The starting design is an antibody Fv directed at a bacterial PqqA binding protein. All structures and effects described here are computational predictions, and no binding was measured.

Target: MDRSTPIALARGVRLQWEPAQEARVLLYPEGMVQLNESAGEILALCDGRTLADLIDELSRRFPDADVADDVVEFLVDARSQGWVQWEEQGHEH

Starting design: VH: QVQLVQSGAEVKKPGASVKVSCKAFGYSILLHNAHWVRQAPGQGLEWVGWIFMKTGRTNYAQKFQGRVTMTRDTSISTAYMELSRLRSDDTAVYYCARDKLFGINYFALDYWGQGTMVTVSS VL: DIQMTQSPSSVSASVGDRVTIACRASQSISNYLNWYQQRPGKAPQLLIYAASTLESGVPSRFSGSGSGTDFTLTINSLQPEDFATYYCQQGLRAPLTFGGGTKLEIK

Predicted complex (target, then binder):
């Protein structure tokens, strides 16, 4: 994954705070999943910013950890589940 | 190497409280929840709750709401579980565990402490 | 709450056998299903997460399958170290819940 790649939530996917569960949830056409705290923080930063900017922001939030590899692993899994998307060839998402 | 080390066994009378500690080694604790899971003798596993180590936000199973308090001290990489108003059916081994992978959302518990036996008897 | 039901509660088998253990959720949990092995006197150890993904270091004779409500753990060619209790656990949402366990005993 190129560090300059813009990352965004996939079409039809919404991130929402759910007061009853005191957690972020991910809403998609076929269902809902409750997010752990770190997954919610990563997905909240998937707003079209680059991977580099996303990693920089998370590094500020988690300064005693090297989060870059973990973030990439998360995003690859999230893409495979249809939660996020990015363009490797510059195509619109 | 990732390791979770728990405080020693406790023997308590009904009505007392117990506080179990879980010290983490070998990983960045702020990335993870710490979970507590108990197992009564000869019985299965029962989830008690979690605490997110960065914020201290907790989620407790309804059965324990009002009797359990989970806290942490990030300066010494330690999570705590305190259970009050103990009764004989609280006798169990209490495990701490961390959830797997930063951000990965399966709530899988990949490393566990050795367990702390809490015995509640008259 | 999501209830998890395991079957059988115990099974006797010999080294080299193939064993399957079933786990059923009271409602759909997609692939948010994890499996643990617990040897006597030890803490549980994660075997499989996301229904079918082997945890690092777990032998390939272990496999998981299923989605929705019905899941299976399969152990091909049992080894002496595999005699333990196995638990499934749903990871879709709190409260996290475990199956009742399946004790695998040597015949």
């Amino acid at each position: 994954m190129d560090r300059s790649t813009p990352i965004a939530l996939a079409r039809g996917v919404r991130l929402q705070w759910e007061p009853a569960q005191e957690a972020r949830v991910l809403l998609y056409p076929e269902g809902m999943v409750q997010l752990n705290e770190s997954a919610g923080e990563i997905l909240a930063l998937c707003d079209g910013r680059t991977l580099a900017d996303l990693i920089d922001e998370l590094s500020r939030r988690f300064p005693d950890a090297d989060v870059a590899d973990d973030v990439v692993e998360f995003l690859v899994d999230a893409r495979s589940q249809g939660w996020v998307q990015w363009e490797e060839q510059g195509h619109e998402h | 190497q990732v390791q979770l080390v728990q405080s020693g066994a406790e023997v308590k009378k009904p009505g007392a409280s117990v506080k179990v500690s879980c010290k983490a080694f070998g990983y960045s604790i702020l990335l993870h929840n710490a979970h507590w899971v108990r197992q009564a003798p000869g019985q299965g596993l029962e989830w008690v709750g979690w605490i997110f180590m960065k914020t201290g936000r907790t989620n407790y199973a309804q059965k324990f709401q009002g009797r359990v308090t989970m806290t942490r001290d990030t300066s010494i990489s330690t999570a705590y579980m305190e259970l009050s108003r103990l009764r004989s059916d609280d006798t169990a081994v209490y495990y701490c565990a961390r959830d797997k992978l930063f951000g990965i959302n399966y709530f899988a518990l990949d490393y566990w402490g050795q367990g702390t036996m809490v015995t509640v008897s008259s | 709450d999501i209830q998890m039901t395991q079957s059988p509660s115990s099974v006797s088998a010999s080294v080299g056998d193939r064993v399957t253990i079933a786990c059923r959720a009271s409602q759909s949990i997609s692939n948010y299903l994890n499996w643990y092995q617990q040897r006597p006197g030890k803490a549980p150890q994660l075997l499989i997460y996301a229904a079918s993904t082997l945890e690092s270091g777990v032998p390939s004779r272990f496999s998981g399958s299923g989605s929705g409500t019905d899941f299976t753990l399969t152990i091909n060619s049992l080894q002496p170290e595999d005699f333990a209790t196995y638990y499934c656990q749903q990871g879709l949402r709190a409260p996290l819940t475990f199956g009742g366990g399946t004790k695998l005993e040597i015949k």

Numbering is sequential along each chain. Heavy-chain Phe102, Ile104, Asn105 and Phe107 cover a largely hydrophobic target surface that includes Leu35, Ile42, Phe74 and Trp83. Heavy-chain Leu31 rests against target Phe62, and heavy-chain Arg57 forms a salt bridge with target Glu37. The light chain meets a target strand at Val33 and Gln34.

## Design 1

Tyrosine, serine and isoleucine in place of heavy-chain Phe52, Gly103 and Asn105, with leucine in place of light-chain Tyr32, leave predicted binding about the same. Heavy-chain Tyr52 hydrogen-bonds to target Glu41, and Ile105 adds hydrophobic contacts. Possibly offsetting this, light-chain Leu32 only grazes target Val33, and heavy-chain Lys54 loses its bond to target Arg61.

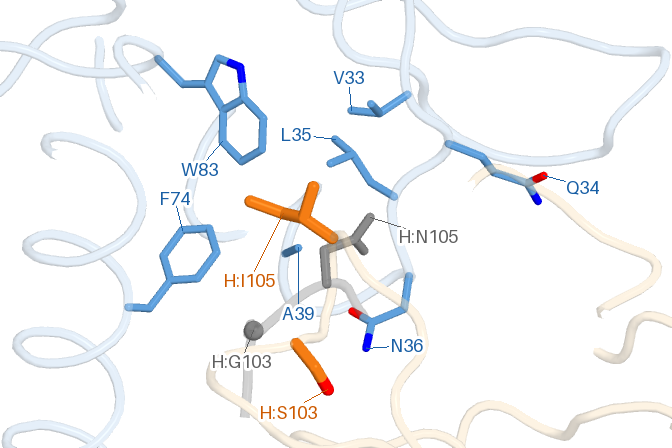
Isoleucine and serine (orange) in place of heavy-chain Asn105 and Gly103 (gray), with target Leu35 and Trp83 (blue). Only one of the repeated predictions is pictured each time, with dashes for its possible hydrogen bonds; the description keeps to bonds found in a majority of the models.

## Design 2

The modelled interaction changes little with valine, threonine and isoleucine in place of heavy-chain Leu31, Phe52 and Arg57, plus leucine in place of light-chain Arg93. The salt bridge to target Glu37 disappears, perhaps balanced by the isoleucine reaching target Glu22 and the valine backbone bonding to target Ser38.

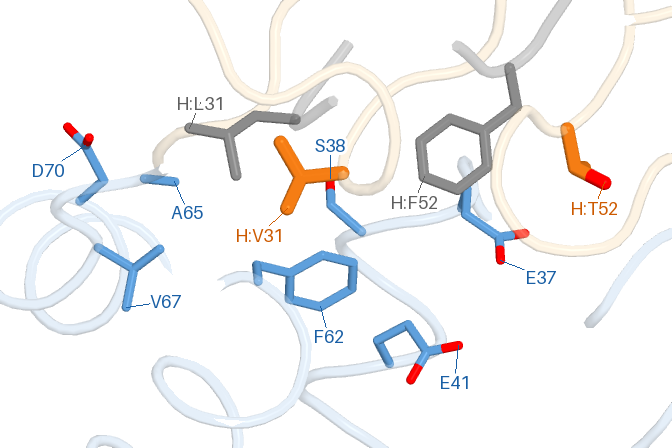
Valine and threonine in place of heavy-chain Leu31 and Phe52, with target Glu37 and Phe62.

## Design 3

Tyrosine, arginine and histidine in place of heavy-chain Ser28, Phe52 and Phe102, with lysine in place of light-chain Tyr32, are predicted to weaken binding. The antibody cannot be placed reliably, so lost hydrophobic packing against target Ile42 and Val71 is only a possible cause.

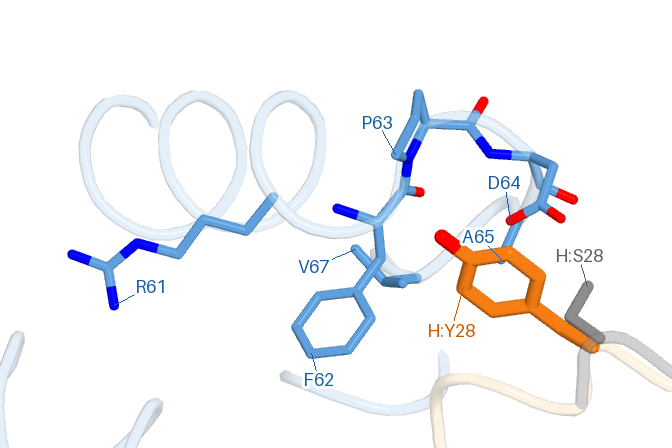
Tyrosine in place of heavy-chain Ser28, overlaid on the earlier pose near target Asp64.

## Design 4

Arginine, threonine and phenylalanine in place of heavy-chain Lys54, Ile104 and Tyr106, with arginine in place of light-chain Ser30, are predicted to strengthen binding. Where the tyrosine hardly met the target, the phenylalanine nestles against target Ala39, Phe74 and Trp83, a nonpolar patch that plausibly prefers a ring without a hydroxyl. Heavy-chain Arg54 gains a salt bridge to target Glu41, and light-chain Arg30 hydrogen-bonds to target Tyr28. The threonine contacts target Gln81. No replacement can be credited alone, and all four pass into the current lead.

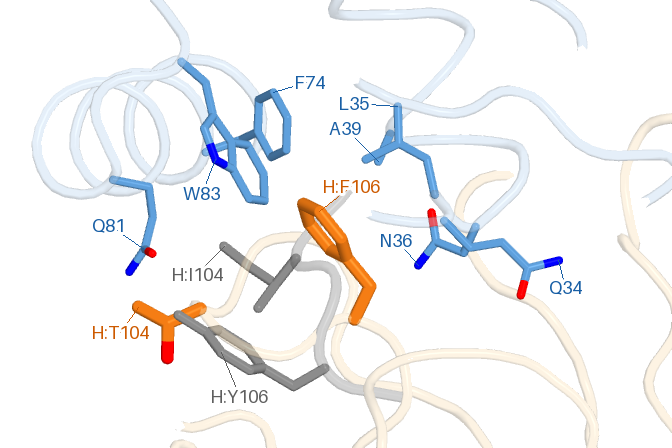
Phenylalanine and threonine in place of heavy-chain Tyr106 and Ile104, with target Phe74, Gln81 and Trp83.

## Design 5

With glutamate, lysine, lysine and leucine in place of heavy-chain Leu31, Arg54, Arg57 and Phe106, the modelled interaction gets weaker. The replacements affect two salt bridges and the aromatic packing, but the pose is too uncertain to identify a cause.

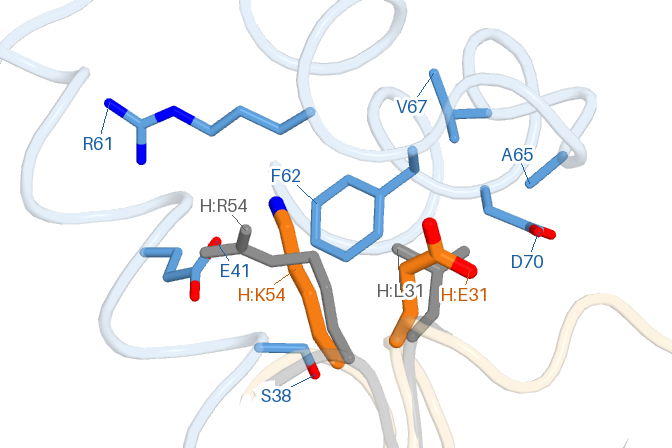
Glutamate and lysine in place of heavy-chain Leu31 and Arg54, overlaid on the earlier pose near target Glu41 and Phe62.

## Design 6

Methionine and threonine in place of heavy-chain Phe102 and Phe107, with phenylalanine and leucine in place of light-chain Arg30 and Ala94, weaken predicted binding. The antibody shifts, and only the methionine among the new residues holds steady contact. Lost light-chain hydrogen bonds to target Tyr28 and Gln34 may contribute.

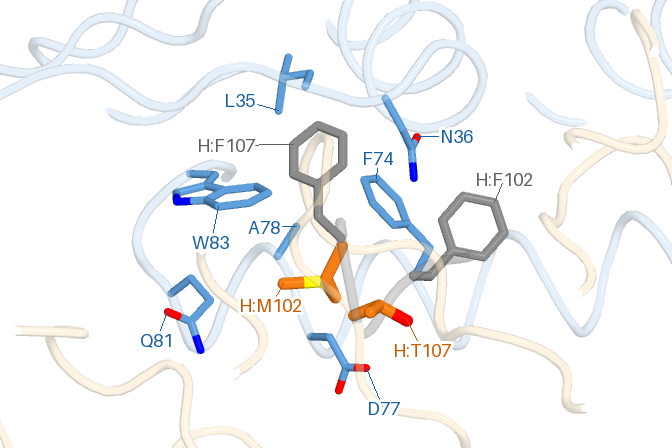
Methionine and threonine in place of heavy-chain Phe102 and Phe107, with target Asn36 and Phe74.

## Design 7

Glutamate and tyrosine in place of heavy-chain Leu31 and Phe52 make little difference to predicted binding. The tyrosine trades packing against target Phe62 for a hydrogen bond to target Glu41, while the glutamate keeps the leucine's contacts except with target Val67.

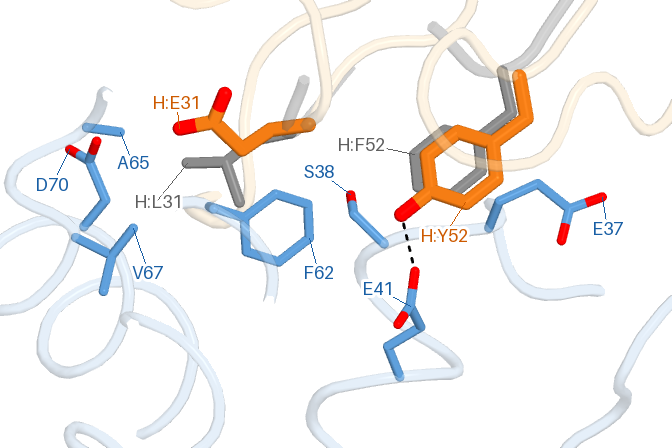
Tyrosine and glutamate in place of heavy-chain Phe52 and Leu31, with target Glu41 and Phe62.

## Design 8

With threonine, methionine, threonine and tyrosine in place of heavy-chain Ser28, Thr55, Phe102 and Phe106, the modelled interaction weakens. Both phenylalanines lay against target Phe74, whereas their replacements merely skim the target, suggesting that this aromatic packing matters.

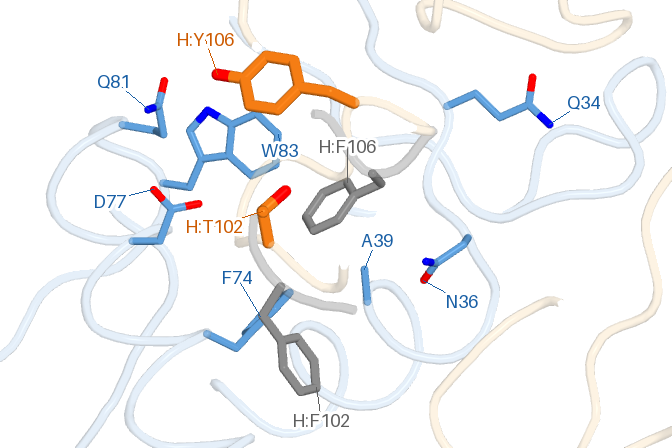
Threonine and tyrosine in place of heavy-chain Phe102 and Phe106, with target Phe74 and Trp83.

## Design 9

With glutamate and serine in place of heavy-chain Asn33 and Gly103, the modelled interaction gets stronger. The longer glutamate settles against target Asn36 and Glu37 and hydrogen-bonds to the latter's backbone, which may outweigh the like charges nearby. The serine makes little contact, although heavy-chain Thr104 gains a backbone bond to target Asp77. Both replacements join the current lead.

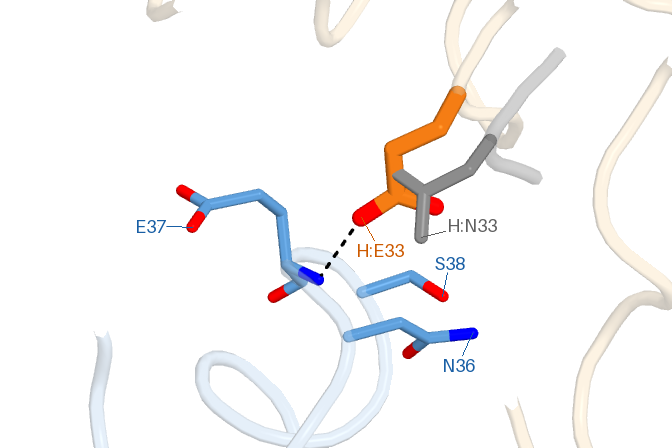
Glutamate in place of heavy-chain Asn33, with target Asn36 and Glu37.

## Design 10

Tyrosines in place of heavy-chain Phe52 and Phe106 are predicted to weaken binding. Heavy-chain Tyr52 again bonds to target Glu41, but position 106 loses its whole patch, including target Leu35, Phe74 and Trp83. Since Tyr52 appears in two neutral designs, the hydroxyl at 106 is the likelier cause.

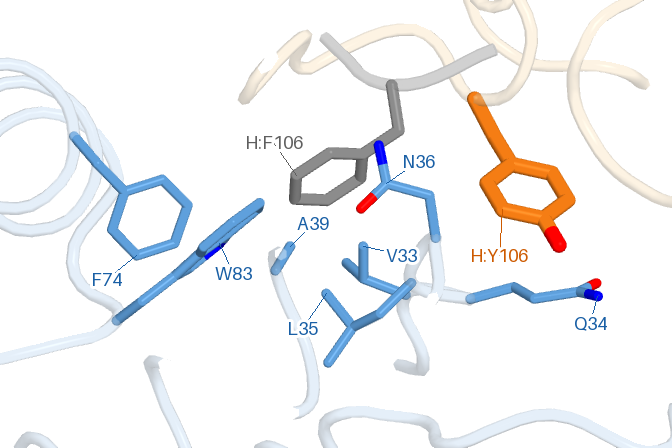
Tyrosine in place of heavy-chain Phe106, with target Leu35, Phe74 and Trp83.

## Design 11

Asparagine and arginine in place of heavy-chain Leu31 and Lys100, with asparagine and glutamate in place of light-chain Leu92 and Ala94, strengthen predicted binding. Light-chain Asn92 adds hydrogen bonds to the target backbone at Met32 and Gln34, and light-chain Glu94 adds another to Gln34, suggesting that polar residues suit this strand. The heavy-chain Arg100 backbone bonds to target Asn36, while heavy-chain Asn31 retains contact with target Phe62. The current lead takes all four replacements.

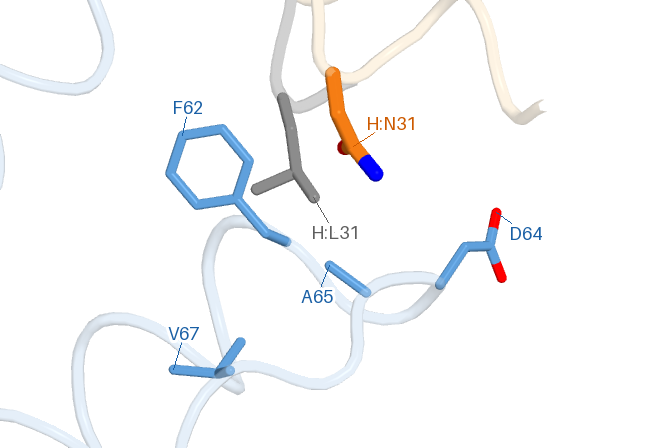
Asparagine in place of heavy-chain Leu31, with target Phe62 and Val67.

## Design 12

Leucines in place of heavy-chain Arg54 and Arg100 and light-chain Arg93, with valine in place of light-chain Arg30, give a weaker modelled interaction. Positions 100 and 93 keep their contacts. The likelier costs are position 54's bonds to target Glu41 and Arg61, and position 30's packing against target Tyr28.

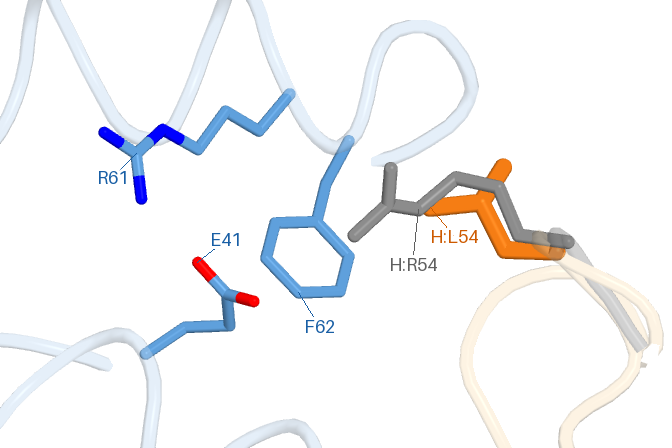
Leucine in place of heavy-chain Arg54, with target Glu41 and Arg61.

## Design 13

Phenylalanine, isoleucine and glycine in place of heavy-chain Arg57, Leu101 and Phe102, with glutamine in place of light-chain Arg93, are predicted to weaken binding greatly. No dependable pose emerges. Removing both the ring that lay against target Ile42 and Phe62 and the charge paired with target Glu37 is a plausible explanation.

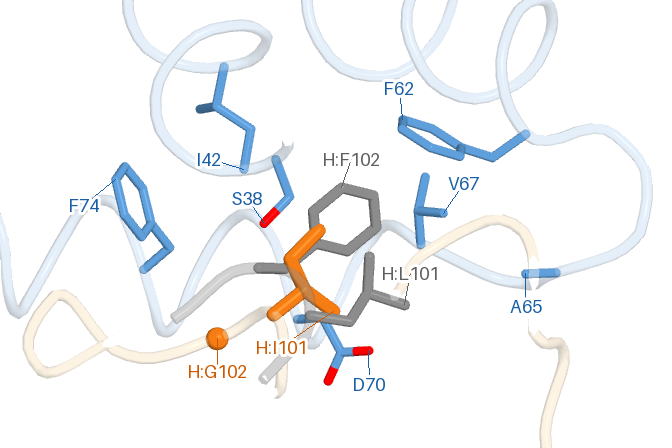
Glycine and isoleucine in place of heavy-chain Phe102 and Leu101, with target Ile42 and Phe62.

## Design 14

With threonine and isoleucine in place of heavy-chain Ser28 and Asn105, the modelled interaction gets far weaker. The threonine preserves contact with target Asp64. Unlike the asparagine, the isoleucine engages target Leu35, Ala39 and Trp83, perhaps competing with heavy-chain Phe106, which was absent when design 1 tolerated this replacement. Heavy-chain Arg54 also loses its hold on target Arg61.

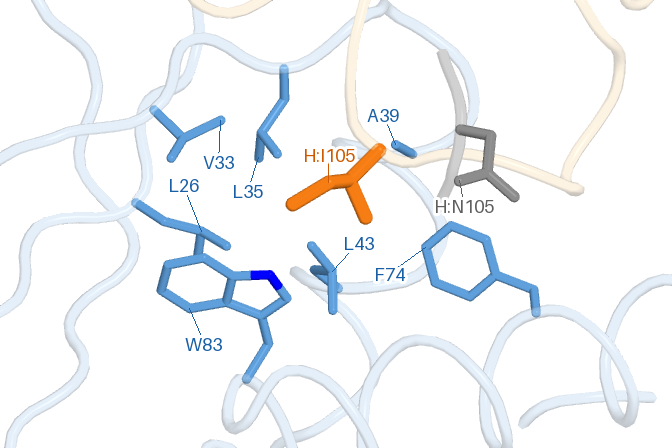
Isoleucine in place of heavy-chain Asn105 near target Leu35 and Trp83, with the earlier binder overlaid on the new pose.

## Design 15

Serine in place of heavy-chain Thr58 and leucine in place of light-chain Tyr32 leave predicted binding essentially unchanged. Position 58 has no steady contact either way. The leucine retains target Val33 but not Trp83, a contact that seems dispensable.

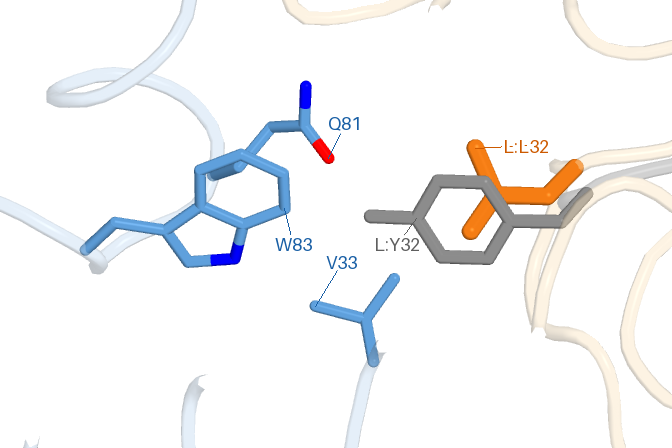
Leucine in place of light-chain Tyr32, with target Val33 and Trp83.

## Design 16

Asparagine, asparagine and valine in place of heavy-chain Glu33, Phe52 and Leu101, with histidine in place of light-chain Arg93, sharply weaken predicted binding. Position 33 releases target Asn36 and Glu37, and positions 52 and 101 leave target Phe62. A new hydrogen bond from heavy-chain Asn52 to target Glu37 apparently cannot compensate.

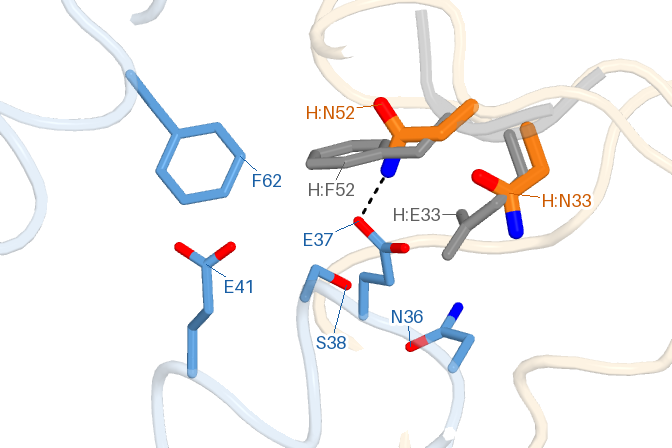
Asparagines in place of heavy-chain Glu33 and Phe52, with target Glu37 and Phe62.

## Design 17

With tyrosine, asparagine, asparagine and serine in place of heavy-chain Asn31, Glu33, Trp50 and Arg57, the modelled interaction gets weaker. The tyrosine adds contacts with target Pro63 and Ala65, but target Glu37 loses its salt bridge and the tryptophan's packing, probably the greater effect.

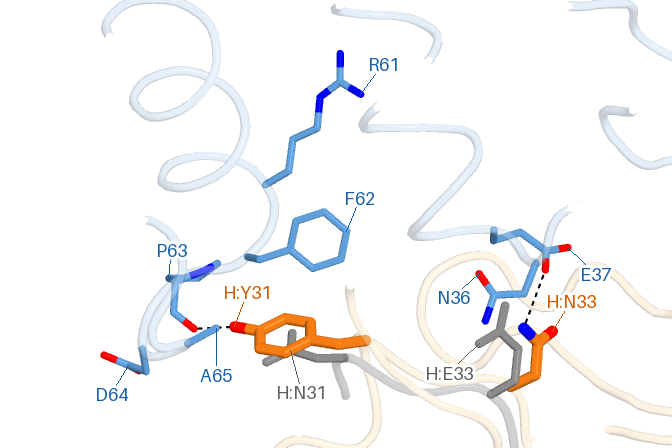
Tyrosine and asparagine in place of heavy-chain Asn31 and Glu33, with target Glu37 and Phe62.

## Design 18

Tryptophan and leucine in place of heavy-chain Phe102 and Thr104 are predicted to weaken binding severely. Both larger residues pack extensively, yet their predecessors' hydrogen bonds to target Ser38 and Gln81 vanish, and heavy-chain Phe106 leaves target Trp83. The added bulk may disturb the loop's fit.

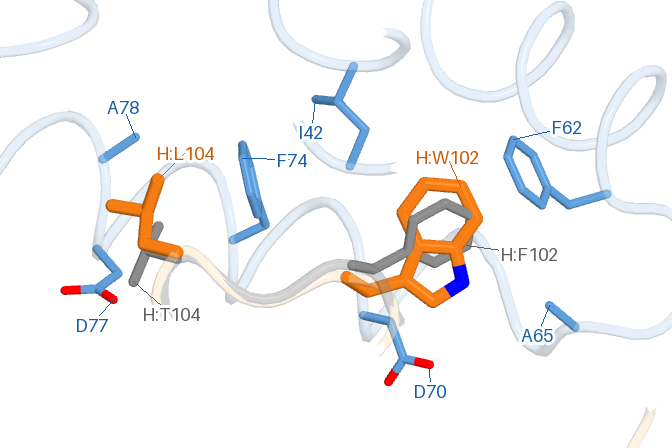
Tryptophan and leucine in place of heavy-chain Phe102 and Thr104, with target Ile42 and Phe74.

## Final design

Design 11 is the best overall, combining the replacements of designs 4, 9 and 11. It has a confidently modelled interface and is predicted to bind far more strongly than the starting design.

Final sequence: VH: QVQLVQSGAEVKKPGASVKVSCKAFGYSILNHEAHWVRQAPGQGLEWVGWIFMRTGRTNYAQKFQGRVTMTRDTSISTAYMELSRLRSDDTAVYYCARDRLFSTNFFALDYWGQGTMVTVSS VL: DIQMTQSPSSVSASVGDRVTIACRASQSIRNYLNWYQQRPGKAPQLLIYAASTLESGVPSRFSGSGSGTDFTLTINSLQPEDFATYYCQQGNREPLTFGGGTKLEIK

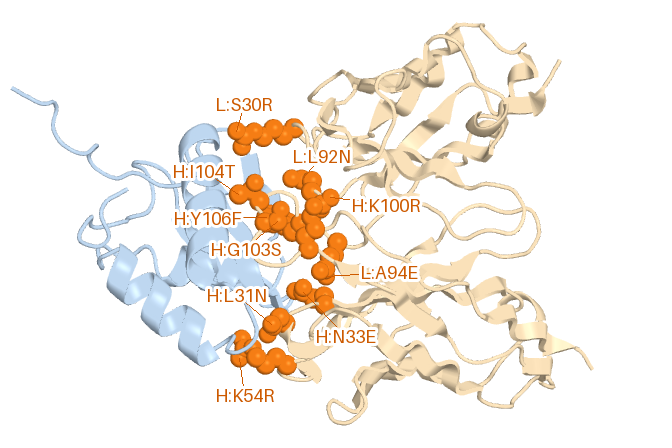
The final complex, with the target pale blue, the binder pale orange and the replaced side chains as orange spheres.

The predictions favor phenylalanines at heavy-chain 102 and 106, facing the target's hydrophobic patches around Ile42 and Trp83, with a small polar threonine at 104. Around target Glu37 and Glu41, they favor heavy-chain arginines at 54 and 57, aromatic residues at 50 and 52, and a glutamate at 33 that reaches the target backbone. Hydrogen-bonding residues at light-chain 92 and 94 appear to suit the target strand at Met32 and Gln34.

In the heavy chain, the predictions disfavor tyrosine at 106, loss of the ring at 102, extra bulk at 102 and 104 together, and isoleucine at 105 beside Phe106. Because every design combines replacements, each of these preferences remains an inference.